Biochemist: The target is a nucleotidyltransferase from Metallosphaera hakonensis, possibly one domain of it. These are the two sequences.
Target: MRRGVKFLSKYYPDYLLIGRVARNIYAIPETTLDIDFLVDLDDKLRLSELMQNLPLDSQIFPKDLGHWQYRLVVRGIRIDLVKPKGFILTEEVISRRRIVNLEKVGKIQVISPEDLALLYVLASMERGVRDLIKAKDVMDYSRARHDFNTDYFLKRCNEHKVIPLCIKLISLDKVDKFPVL
Starting binder, 72 residues: DDENLVKIRPDDSPRIKAMGRAFLAVQLAFRRPLNYYKRKIAADPGNEDAKRKFRATNRKRIKELVKVVLKF

Predicted complex (target, then binder):
């Protein structure tokens, strides 16, 4: 995993850890073999350069083109490269990254808990209430630790035109009352 | 190895479907030769000729995938 992240960082120095491993930092940890990184896959030149310089015996293949995903395999470790559909990647998203030291990986750049919660809110619009539960878990855990900027989260929700859902998420005690969109 | 093949969904846009078909064509063209050398390496991990041919074949596959990336 350390070598895969080092390789990735050479071509996408602004990568952001997302998905289950990022949620494990901000919520109840789960064991996983997969690791997800938000990278700017619209930058086709960086993607093509990465693909042309793969480490020995590594692979890359498209995983889900409708969701803009590629799977990189380095030393048997699956690394998913993701540009979530509809997510607006700005300099502020990158500047709010957290630097976390993960066992067996070292220092890694992680998406902010606010933008991670937003990613799950956006995913819930296609995948349903389970992703709203994940958004709430990240939010509630981080708020309990005084580590969640609600104003920034709501600004990001407004930028993505999902303010009503985000306000309900902040207000609800349980996810079983979330609206179906 | 179905998990490694690109999935083309009925509700994908025409552009995404075309891109997916192009990726899939590359994957299928290289599947048999890559599996052949992979089996030879599994049977004899010291077979450096098979390893070299696997790597050369995989480099050709990557070149074709890069063409798809840059086209779409």
């Amino acid at each position: 995993m350390r070598r895969g992240v080092k390789f990735l960082s050479k071509y996408y120095p602004d990568y952001l850890l997302i998905g289950r491993v990022a949620r494990n930092i901000y919520a109840i940890p789960e064991t996983t073999l997969d690791i997800d990184f938000l990278v700017d896959l619209d930058d086709k030149l960086r993607l093509s350069e990465l693909m042309q310089n793969l480490p020995l015996d590594s692979q890359i293949f498209p995983k889900d083109l409708g969701h803009w995903q590629y799977r990189l395999v380095v030393r048997g470790i699956r690394i998913d490269l993701v540009k979530p559909k509809g997510f607006i990647l700005t300099e502020e998203v990158i500047s709010r990254r957290r630097i976390v030291n993960l066992e067996k990986v070292g220092k890694i750049q992680v998406i902010s808990p606010e933008d991670l919660a937003l990613l799950y809110v956006l995913a819930s619009m296609e995948r349903g209430v389970r992703d709203l539960i994940k958004a709430k878990d990240v939010m509630d855990y981080s708020r309990a630790r005084h580590d969640f900027n609600t104003d920034y989260f709501l600004k990001r929700c407004n930028e993505h035109k999902v303010i009503p859902l985000c306000i309900k998420l902040i207000s609800l005690d349980k996810v079983d009352k979330f609206p179906v969109l | 190895d179905d998990e490694n093949l690109v999935k083309i969904r009925p509700d994908d846009s025409p552009r995404i479907k075309a891109m997916g078909r192009a990726f899939l064509a590359v994957q299928l063209a290289f599947r048999r030769p890559l599996n052949y050398y992979k089996r030879k390496i599994a049977a004899d991990p010291g077979n450096e000729d098979a390893k070299r041919k696997f790597r050369a074949t995989n480099r050709k596959r990557i070149k074709e995938l890069v063409k798809v990336v840059l086209k779409f």

Structural biologist: Everything I say about structure or binding comes from a prediction model; nobody has collected binding data on these designs.

Biochemist: Start with Leu65Val/Leu70Phe, both in the binder's second helix. Leu65 packs against the target's Met51, and Leu70 against its Ser48. Would this pair be a step backward for the binder?

Structural biologist: Yes, predicted binding worsens by a large margin, so the starting design stays the parent sequence. The model can't place the changed binder with confidence, so there are no new contacts to read. Valine is smaller than leucine and phenylalanine is bulkier, so either fit may suffer, but the pair can't be separated.

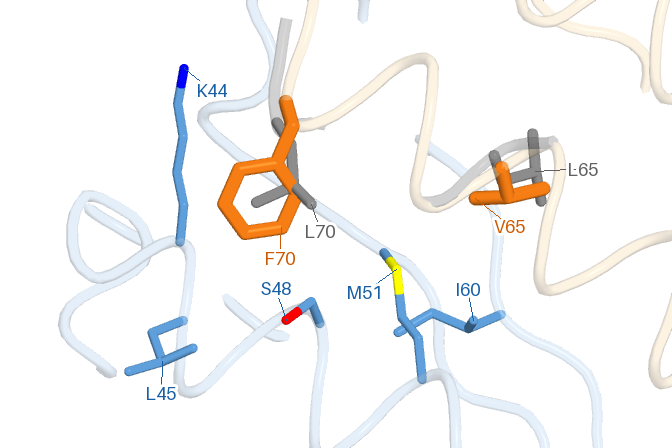
Close-up of Leu65Val/Leu70Phe, with the old side chains in gray, the new ones in orange and the target's Lys44, Leu45, Ser48, Met51 and Ile60 in blue. Each close-up shows one of several predicted models, with close polar atoms joined by dashes; some don't hold up in repeat predictions, and the text doesn't count them.

Biochemist: Next, Asn4Pro/Ile16Glu. Asn4, in the binder's N-terminal loop, makes only slight contact with the target's Phe61 and Pro62. Ile16, in the first helix, packs on the target's Leu65. In what direction, if any, would this move binding?

Structural biologist: Upward, the model predicts, and both changes enter the parent sequence. Pro4 now packs on Phe61, while Glu16 forms a salt bridge with the target's Lys85. Opposite charges attract, which may explain part of the gain, though the proline could contribute too.

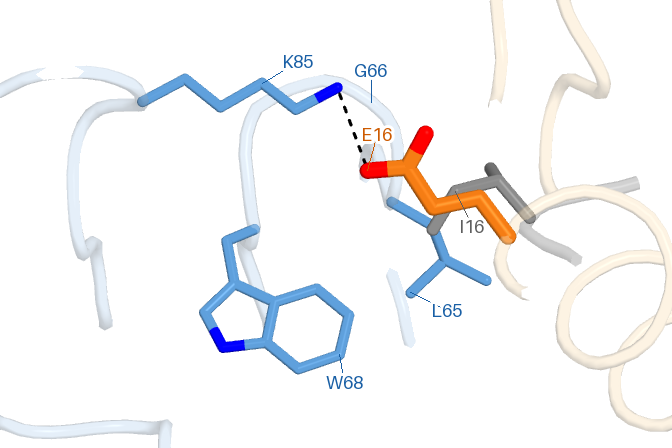
Close-up of Ile16Glu, with the target's Leu65, Gly66, Trp68 and Lys85.

Biochemist: Now Glu3Ser/Val69Ile. Glu3, in the loop, packs on the target's Phe61. Val69, in helix 2, sits against Lys44, Leu47 and Met51 of the target. Is it true that this step would leave binding unaffected?

Structural biologist: No, predicted binding would drop, and neither change is kept. That isn't obvious locally: Ser3 still packs on Phe61 and adds a hydrogen bond to Gln59, and Ile69 keeps its neighbors and reaches Tyr70. Elsewhere, the binder's Arg55 loses its salt bridge with the target's Asp57. That lost charge pairing is a plausible cost.

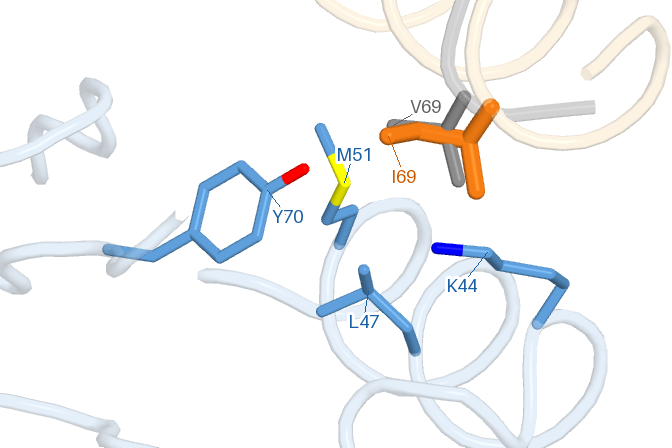
Close-up of Val69Ile, with the target's Lys44, Leu47, Met51 and Tyr70.

Biochemist: Back to the loop for Val6Ala/Arg9Gln. Val6 packs on the target's Pro62 and Leu65; Arg9 has a salt bridge with Asp64 and a hydrogen bond to His67. A step backward?

Structural biologist: Yes, binding is predicted to worsen, and the parent sequence stands. Ala6 keeps Leu65 but loses Pro62, and Gln9 makes only faint contact with Asp64. Glutamine has no charge to offer an aspartate, and alanine has less greasy surface than valine, so both changes may hurt.

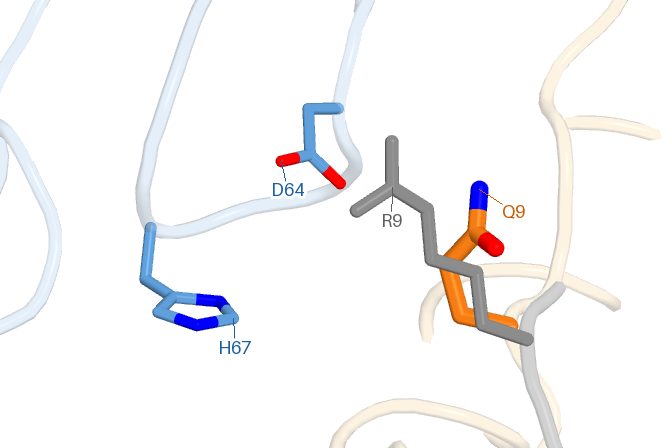
Close-up of Arg9Gln, with the target's Asp64 and His67.

Biochemist: At the binder's C-terminal end, consider Leu70Asn/Phe72Trp. Leu70 packs on the target's Lys44 and Ser48, while Phe72 has no steady contact. Which way would binding go?

Structural biologist: Downward, by prediction, so the parent sequence is unchanged. Asn70 exchanges its packing for a hydrogen bond to Ser48, and the backbone of Trp72 hydrogen-bonds to Lys44. The new polar contacts apparently don't repay the lost hydrophobic packing at 70, though the tryptophan's share is unknown.

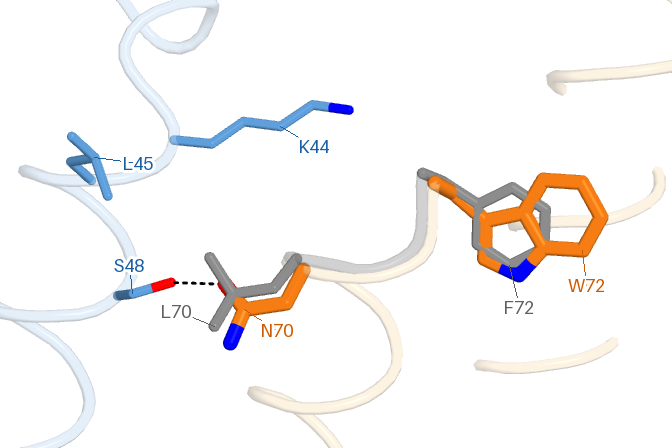
Close-up of Leu70Asn/Phe72Trp, with the target's Lys44, Leu45 and Ser48.

Biochemist: What about Ile62Gly/Leu65Ile, in the middle of helix 2? Ile62 packs on the target's Met51 and Leu54, and Leu65 on Met51. Would binding be unaffected?

Structural biologist: No, it would drop sharply in the model's estimate, and both changes are dropped. Again there is no trustworthy pose to inspect. Glycine has no side chain to fill the space isoleucine occupied, which is a likely part of the trouble.

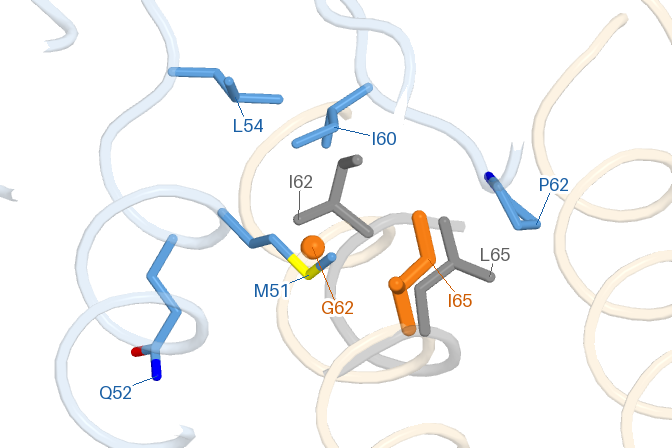
Close-up of Ile62Gly/Leu65Ile, with the target's Met51, Gln52, Leu54, Ile60 and Pro62.

Biochemist: Then Pro4Asn/Val68Ile. Pro4 packs on the target's Phe61; Val68, in helix 2, has no steady target contact. Does this step go backward?

Structural biologist: No, forward: predicted binding improves, and the pair joins the parent sequence. Asn4 keeps Phe61 and adds a hydrogen bond to the target's Arg71. Nearby, Glu3 forms a salt bridge with Arg78, and the backbones of Glu3 and Lys7 both hydrogen-bond to Lys63. Asparagine's polarity suits that arginine, but Ile68 still touches nothing on the target, and its effect can't be separated out.

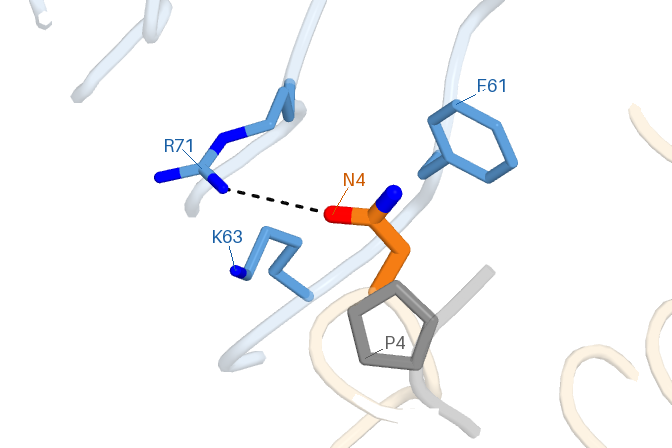
Close-up of Pro4Asn, with the target's Phe61, Lys63 and Arg71.

Biochemist: Asp12Thr/Phe23Tyr next. Asp12, in the loop, brushes the target's Gly66. Phe23, in helix 1, packs on Pro62, Leu65 and Tyr70. Which direction?

Structural biologist: Downward, and far, according to the model; the parent sequence stays. Tyr23 still packs on Pro62 and Tyr70 and gains Met51 and Phe61, but loses Leu65. Thr12 makes only light contacts. Tyrosine brings a polar hydroxyl into a greasy patch, which may be costly, and several loop contacts also disappear.

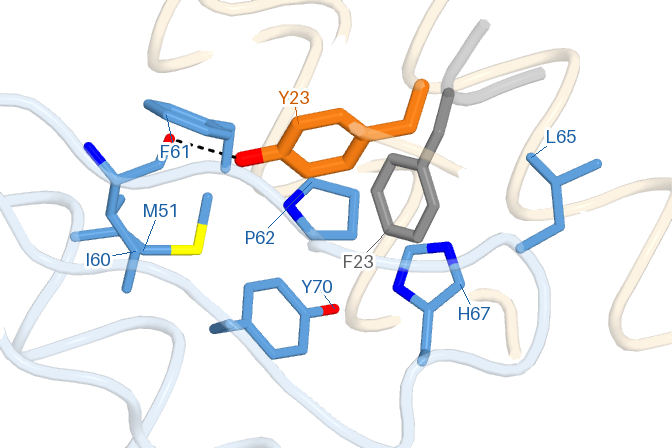
Close-up of Phe23Tyr, with the target's Met51, Ile60, Phe61, Pro62, Leu65, His67 and Tyr70.

Biochemist: Now Val6Thr/Asn58Asp. Val6 packs on the target's Pro62, Lys63 and Leu65. The side chain of Asn58, in helix 2, hydrogen-bonds to the backbone of Ser58. Would binding hold steady?

Structural biologist: No, a large predicted drop, so neither change carries forward. The binder shifts on the target. Thr6 ends up at Gln69 and Val82, and Asp58 packs on Leu56 without the old hydrogen bond. Threonine is more polar than valine, a poorer match for the greasy spot it leaves, but Asp58 may share the blame.

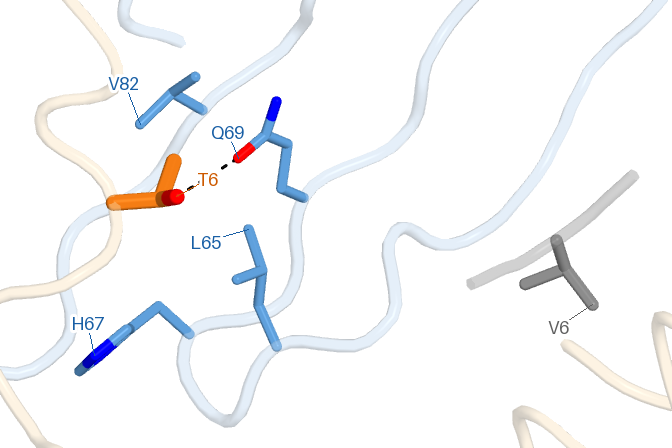
Close-up of Val6Thr, with the old binder laid onto the new pose and the target's Leu65, His67, Gln69 and Val82.

Biochemist: Phe23Ile/Gln27Arg stays in helix 1. Phe23 packs on the target's Pro62, Leu65 and Tyr70, and Gln27 lightly touches Phe61 and Pro62. Backward?

Structural biologist: Yes, predicted binding worsens, and the parent sequence is retained. Ile23 keeps Pro62 and Leu65 but not Tyr70; Arg27 remains a light contact. The pose moves, and Glu3 loses both its links to the target. Isoleucine is greasy but not aromatic, which may explain the lost tyrosine contact.

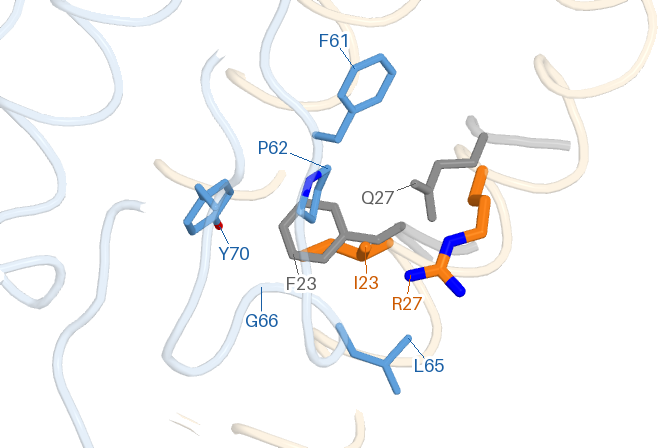
Close-up of Phe23Ile/Gln27Arg, with the target's Phe61, Pro62, Leu65, Gly66 and Tyr70.

Biochemist: Leu65Ile returns, this time as Leu65Ile/Val66Phe. In the parent sequence Leu65 packs on the target's Met51 and Pro62, and Val66 on Met51 and Gln52. Where does binding go?

Structural biologist: Sharply downward, the model expects, and the pair is set aside. It offers no reliable placement for the binder. Phenylalanine is much larger than valine and may not fit, but without a pose that remains a guess.

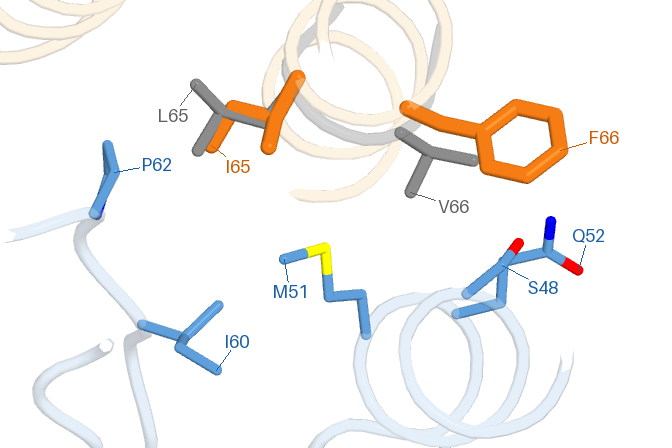
Close-up of Leu65Ile/Val66Phe, with the target's Ser48, Met51, Gln52, Ile60 and Pro62.

Biochemist: And Lys7Thr/Val69Met? Lys7, in the loop, shares a backbone-to-backbone hydrogen bond with the target's Lys63 and packs on Asp64. Val69 packs on Lys44, Leu47 and Met51. Is binding unaffected?

Structural biologist: No, it falls a long way in the prediction, and the parent sequence remains. Met69 keeps all its neighbors and adds Ser48, whereas Thr7 loses the backbone bond and merely grazes Leu65. Threonine also lacks lysine's positive charge beside Asp64. The loop looks the likelier culprit, but the methionine isn't cleared.

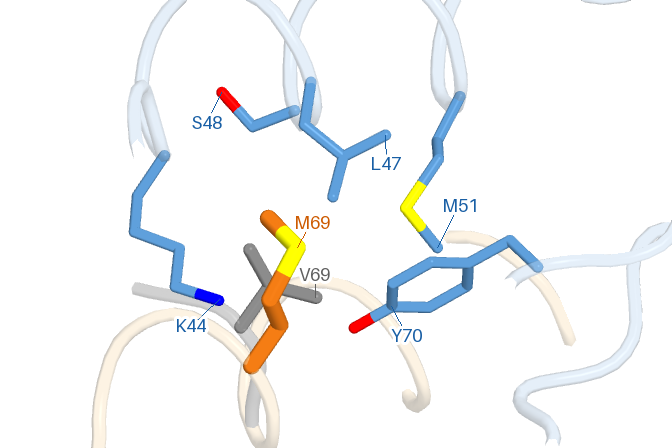
Close-up of Val69Met, with the target's Lys44, Leu47, Ser48, Met51 and Tyr70.

Biochemist: Take Asn58Val/Ile62Gly, both in helix 2. Asn58's side chain bonds to the backbone of the target's Ser58; Ile62 packs on Met51 and Leu54. Another step backward?

Structural biologist: Yes, predicted binding worsens, and neither change is adopted. Val58 packs on Leu56 but can't replace the hydrogen bond, and Gly62 scarcely reaches Met51. The pose shifts, and new contacts elsewhere, such as a salt bridge from the binder's Lys38 to Asp57, don't make up for it. Lost side-chain bulk at 62 is a reasonable suspect.

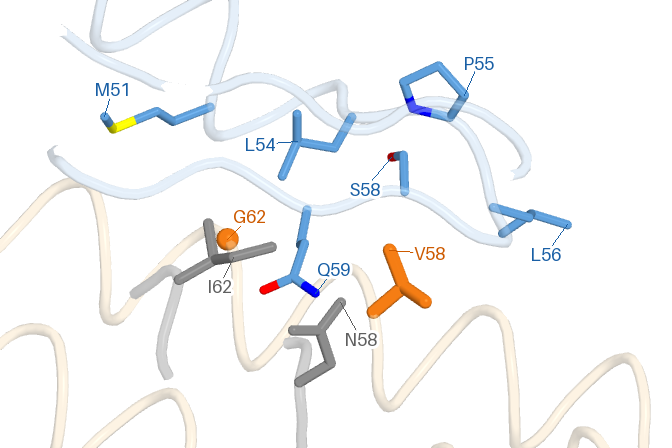
Close-up of Asn58Val/Ile62Gly, with the target's Met51, Leu54, Pro55, Leu56, Ser58 and Gln59.

Biochemist: Glu16Asp/Arg61Tyr now. Glu16 holds the salt bridge with the target's Lys85. Arg61, in helix 2, packs on Phe61, and its side chain hydrogen-bonds to the backbone of Ile60. What direction?

Structural biologist: Upward, by prediction, and both changes enter the parent sequence. Yet Asp16 gives up the salt bridge and only skims Leu65. Tyr61 keeps the hydrogen bond to Ile60 but not the packing on Phe61. The listed contacts don't explain this gain.

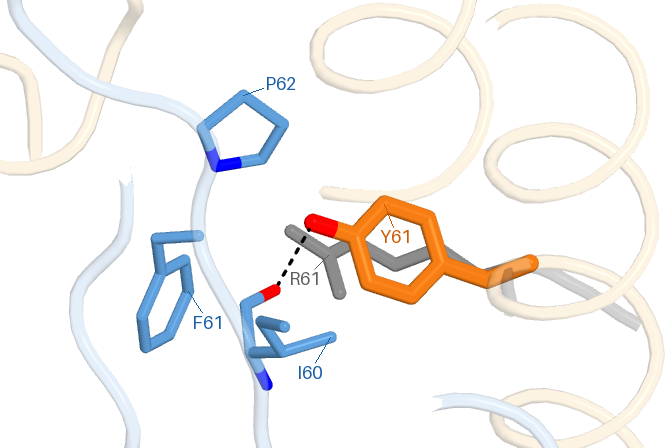
Close-up of Arg61Tyr, with the target's Ile60, Phe61 and Pro62.

Biochemist: With that parent, try Asn4Glu/Arg9Leu in the loop. Asn4 packs on the target's Phe61, and Arg9 has salt bridges with Asp64 and Glu126. Does binding stay put?

Structural biologist: No, it is predicted to drop, and the parent sequence is kept. The pose shifts: Glu4 drifts to weak contacts around Arg20 and Asp36, and Leu9 packs on His67. Glu3 and Lys7 lose their bonds to the target as well. Leucine can't pair with two acidic residues, which probably contributes.

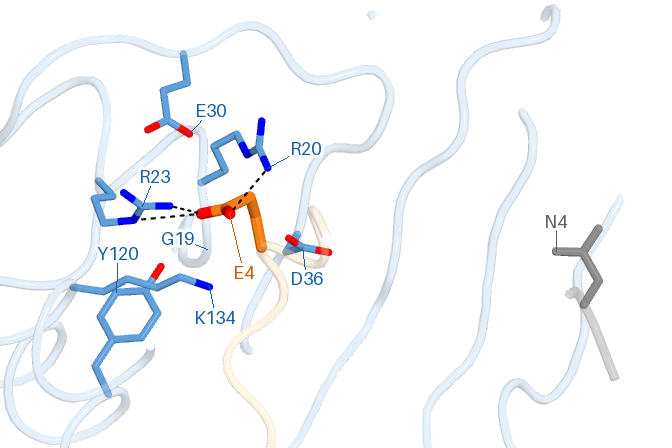
Close-up of Asn4Glu, with the old binder laid onto the new pose and the target's Gly19, Arg20, Arg23, Glu30, Asp36, Tyr120 and Lys134.

Biochemist: Asn4Ser/Leu65His touches two familiar positions. Asn4 packs on the target's Phe61, and Leu65 on Met51 and Pro62. Is this a step backward?

Structural biologist: Yes, a large one in the model's view, so both changes are left out. Ser4 barely meets Lys63. His65 keeps Met51 and Pro62 and even adds Ile60, so contact alone doesn't account for the fall. Histidine is more polar than leucine, a likely mismatch with those greasy neighbors.

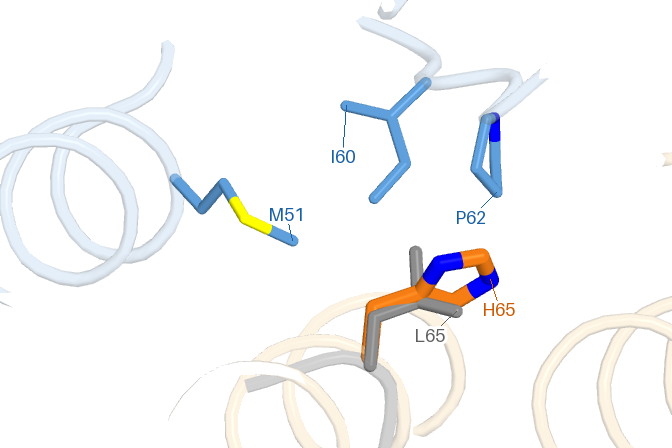
Close-up of Leu65His, with the target's Met51, Ile60 and Pro62.

Biochemist: Arg55Lys/Val66Gln is also in helix 2. Arg55 packs on the target's Leu56 and Asp57 and has a salt bridge with Asp57; Val66 packs on Met51 and Gln52. Any direction?

Structural biologist: None; predicted binding stays about where it was, and the parent sequence doesn't change. Lys55 keeps Leu56 but loses the salt bridge. Gln66 retains its packing and adds hydrogen bonds to Ser48 and Gln52. Those gains and losses may offset each other.

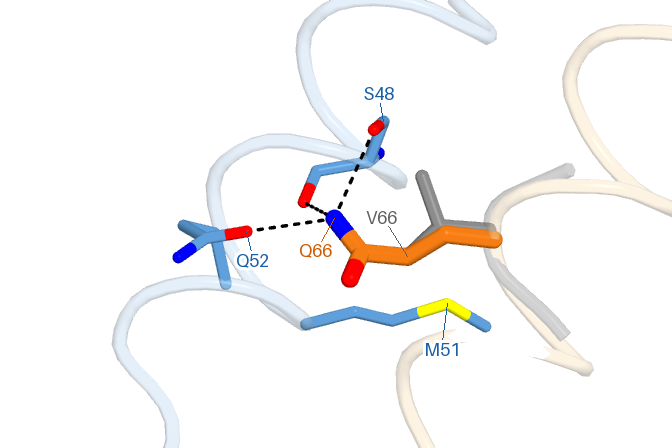
Close-up of Val66Gln, with the target's Ser48, Met51 and Gln52.

Biochemist: Last, Asp11Gln/Gln27Ser. Asp11, in the loop, sits near the target's Glu126, a like charge. Gln27's side chain hydrogen-bonds to the backbone of Pro62. Would binding be unaffected?

Structural biologist: Yes, essentially unaffected, the model says, and the parent sequence stands. Gln11 removes the like-charge pair and lightly touches Lys85; Ser27 is shorter and loses the hydrogen bond. Relief at one site may balance loss at the other.

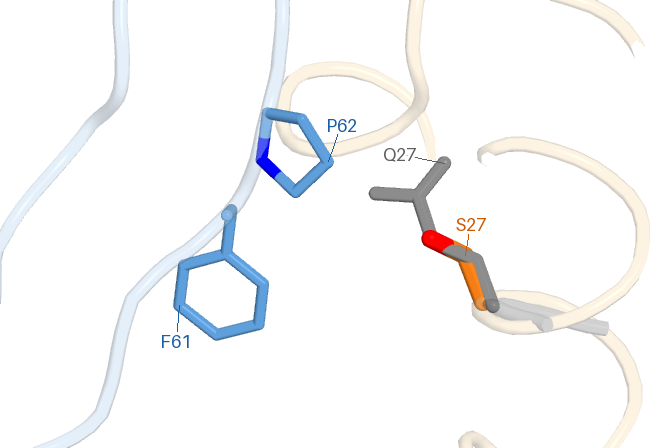
Close-up of Gln27Ser, with the target's Phe61 and Pro62.

Biochemist: So which design finishes on top?

Structural biologist: The parent from the Glu16Asp/Arg61Tyr step, predicted to bind far better than the starting design. It differs from the start by Ile16Asp, Arg61Tyr and Val68Ile; position 4 is back to asparagine.
Final binder: DDENLVKIRPDDSPRDKAMGRAFLAVQLAFRRPLNYYKRKIAADPGNEDAKRKFRATNRKYIKELVKIVLKF

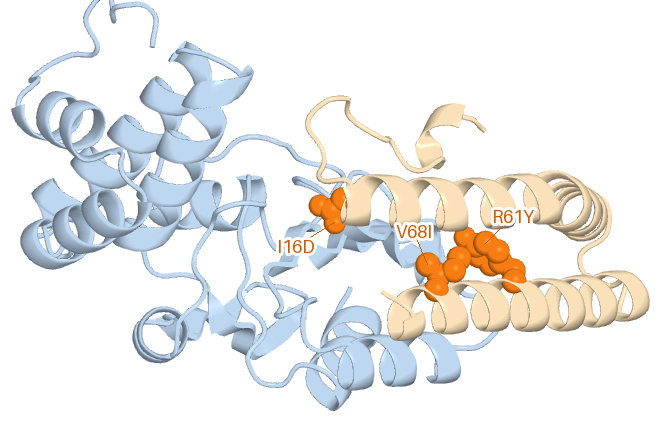
The whole final complex, with the target in pale blue, the binder in pale orange and the side chains that differ from the start as orange spheres.

Biochemist: What does this target want from a binder?

Structural biologist: The predictions favor a greasy face on helix 2. Leu65 and Ile62 meet the target's Met51, with Pro62 and Leu54 alongside. Valine, isoleucine and histidine at 65 all come with large predicted losses, and glycine at 62 fares badly twice, though always with a partner change. Val69 and Leu70 extend that face; every replacement tried there sits in a losing pair. Position 66 seems to tolerate glutamine, but phenylalanine appears only in a failed pair.

On helix 1, the predictions favor phenylalanine at 23, against Pro62 and Tyr70; tyrosine and isoleucine both coincide with losses. An acidic residue at 16 appears in both gains there, but a lasting salt bridge to Lys85 isn't required.

In the loop, they favor valine at 6, a positive charge at 9 facing Asp64 and Glu126, and lysine at 7. Asparagine suits position 4 beside Phe61; proline also appears in a gain, while glutamate and serine appear only in losses. Asn58 is worth keeping for its bond to the backbone of Ser58.

What to avoid, then, is trimming or adding polarity to the greasy core, and removing the positive charge at 9. Since the changes came in pairs, single-change tests would be the way to assign credit.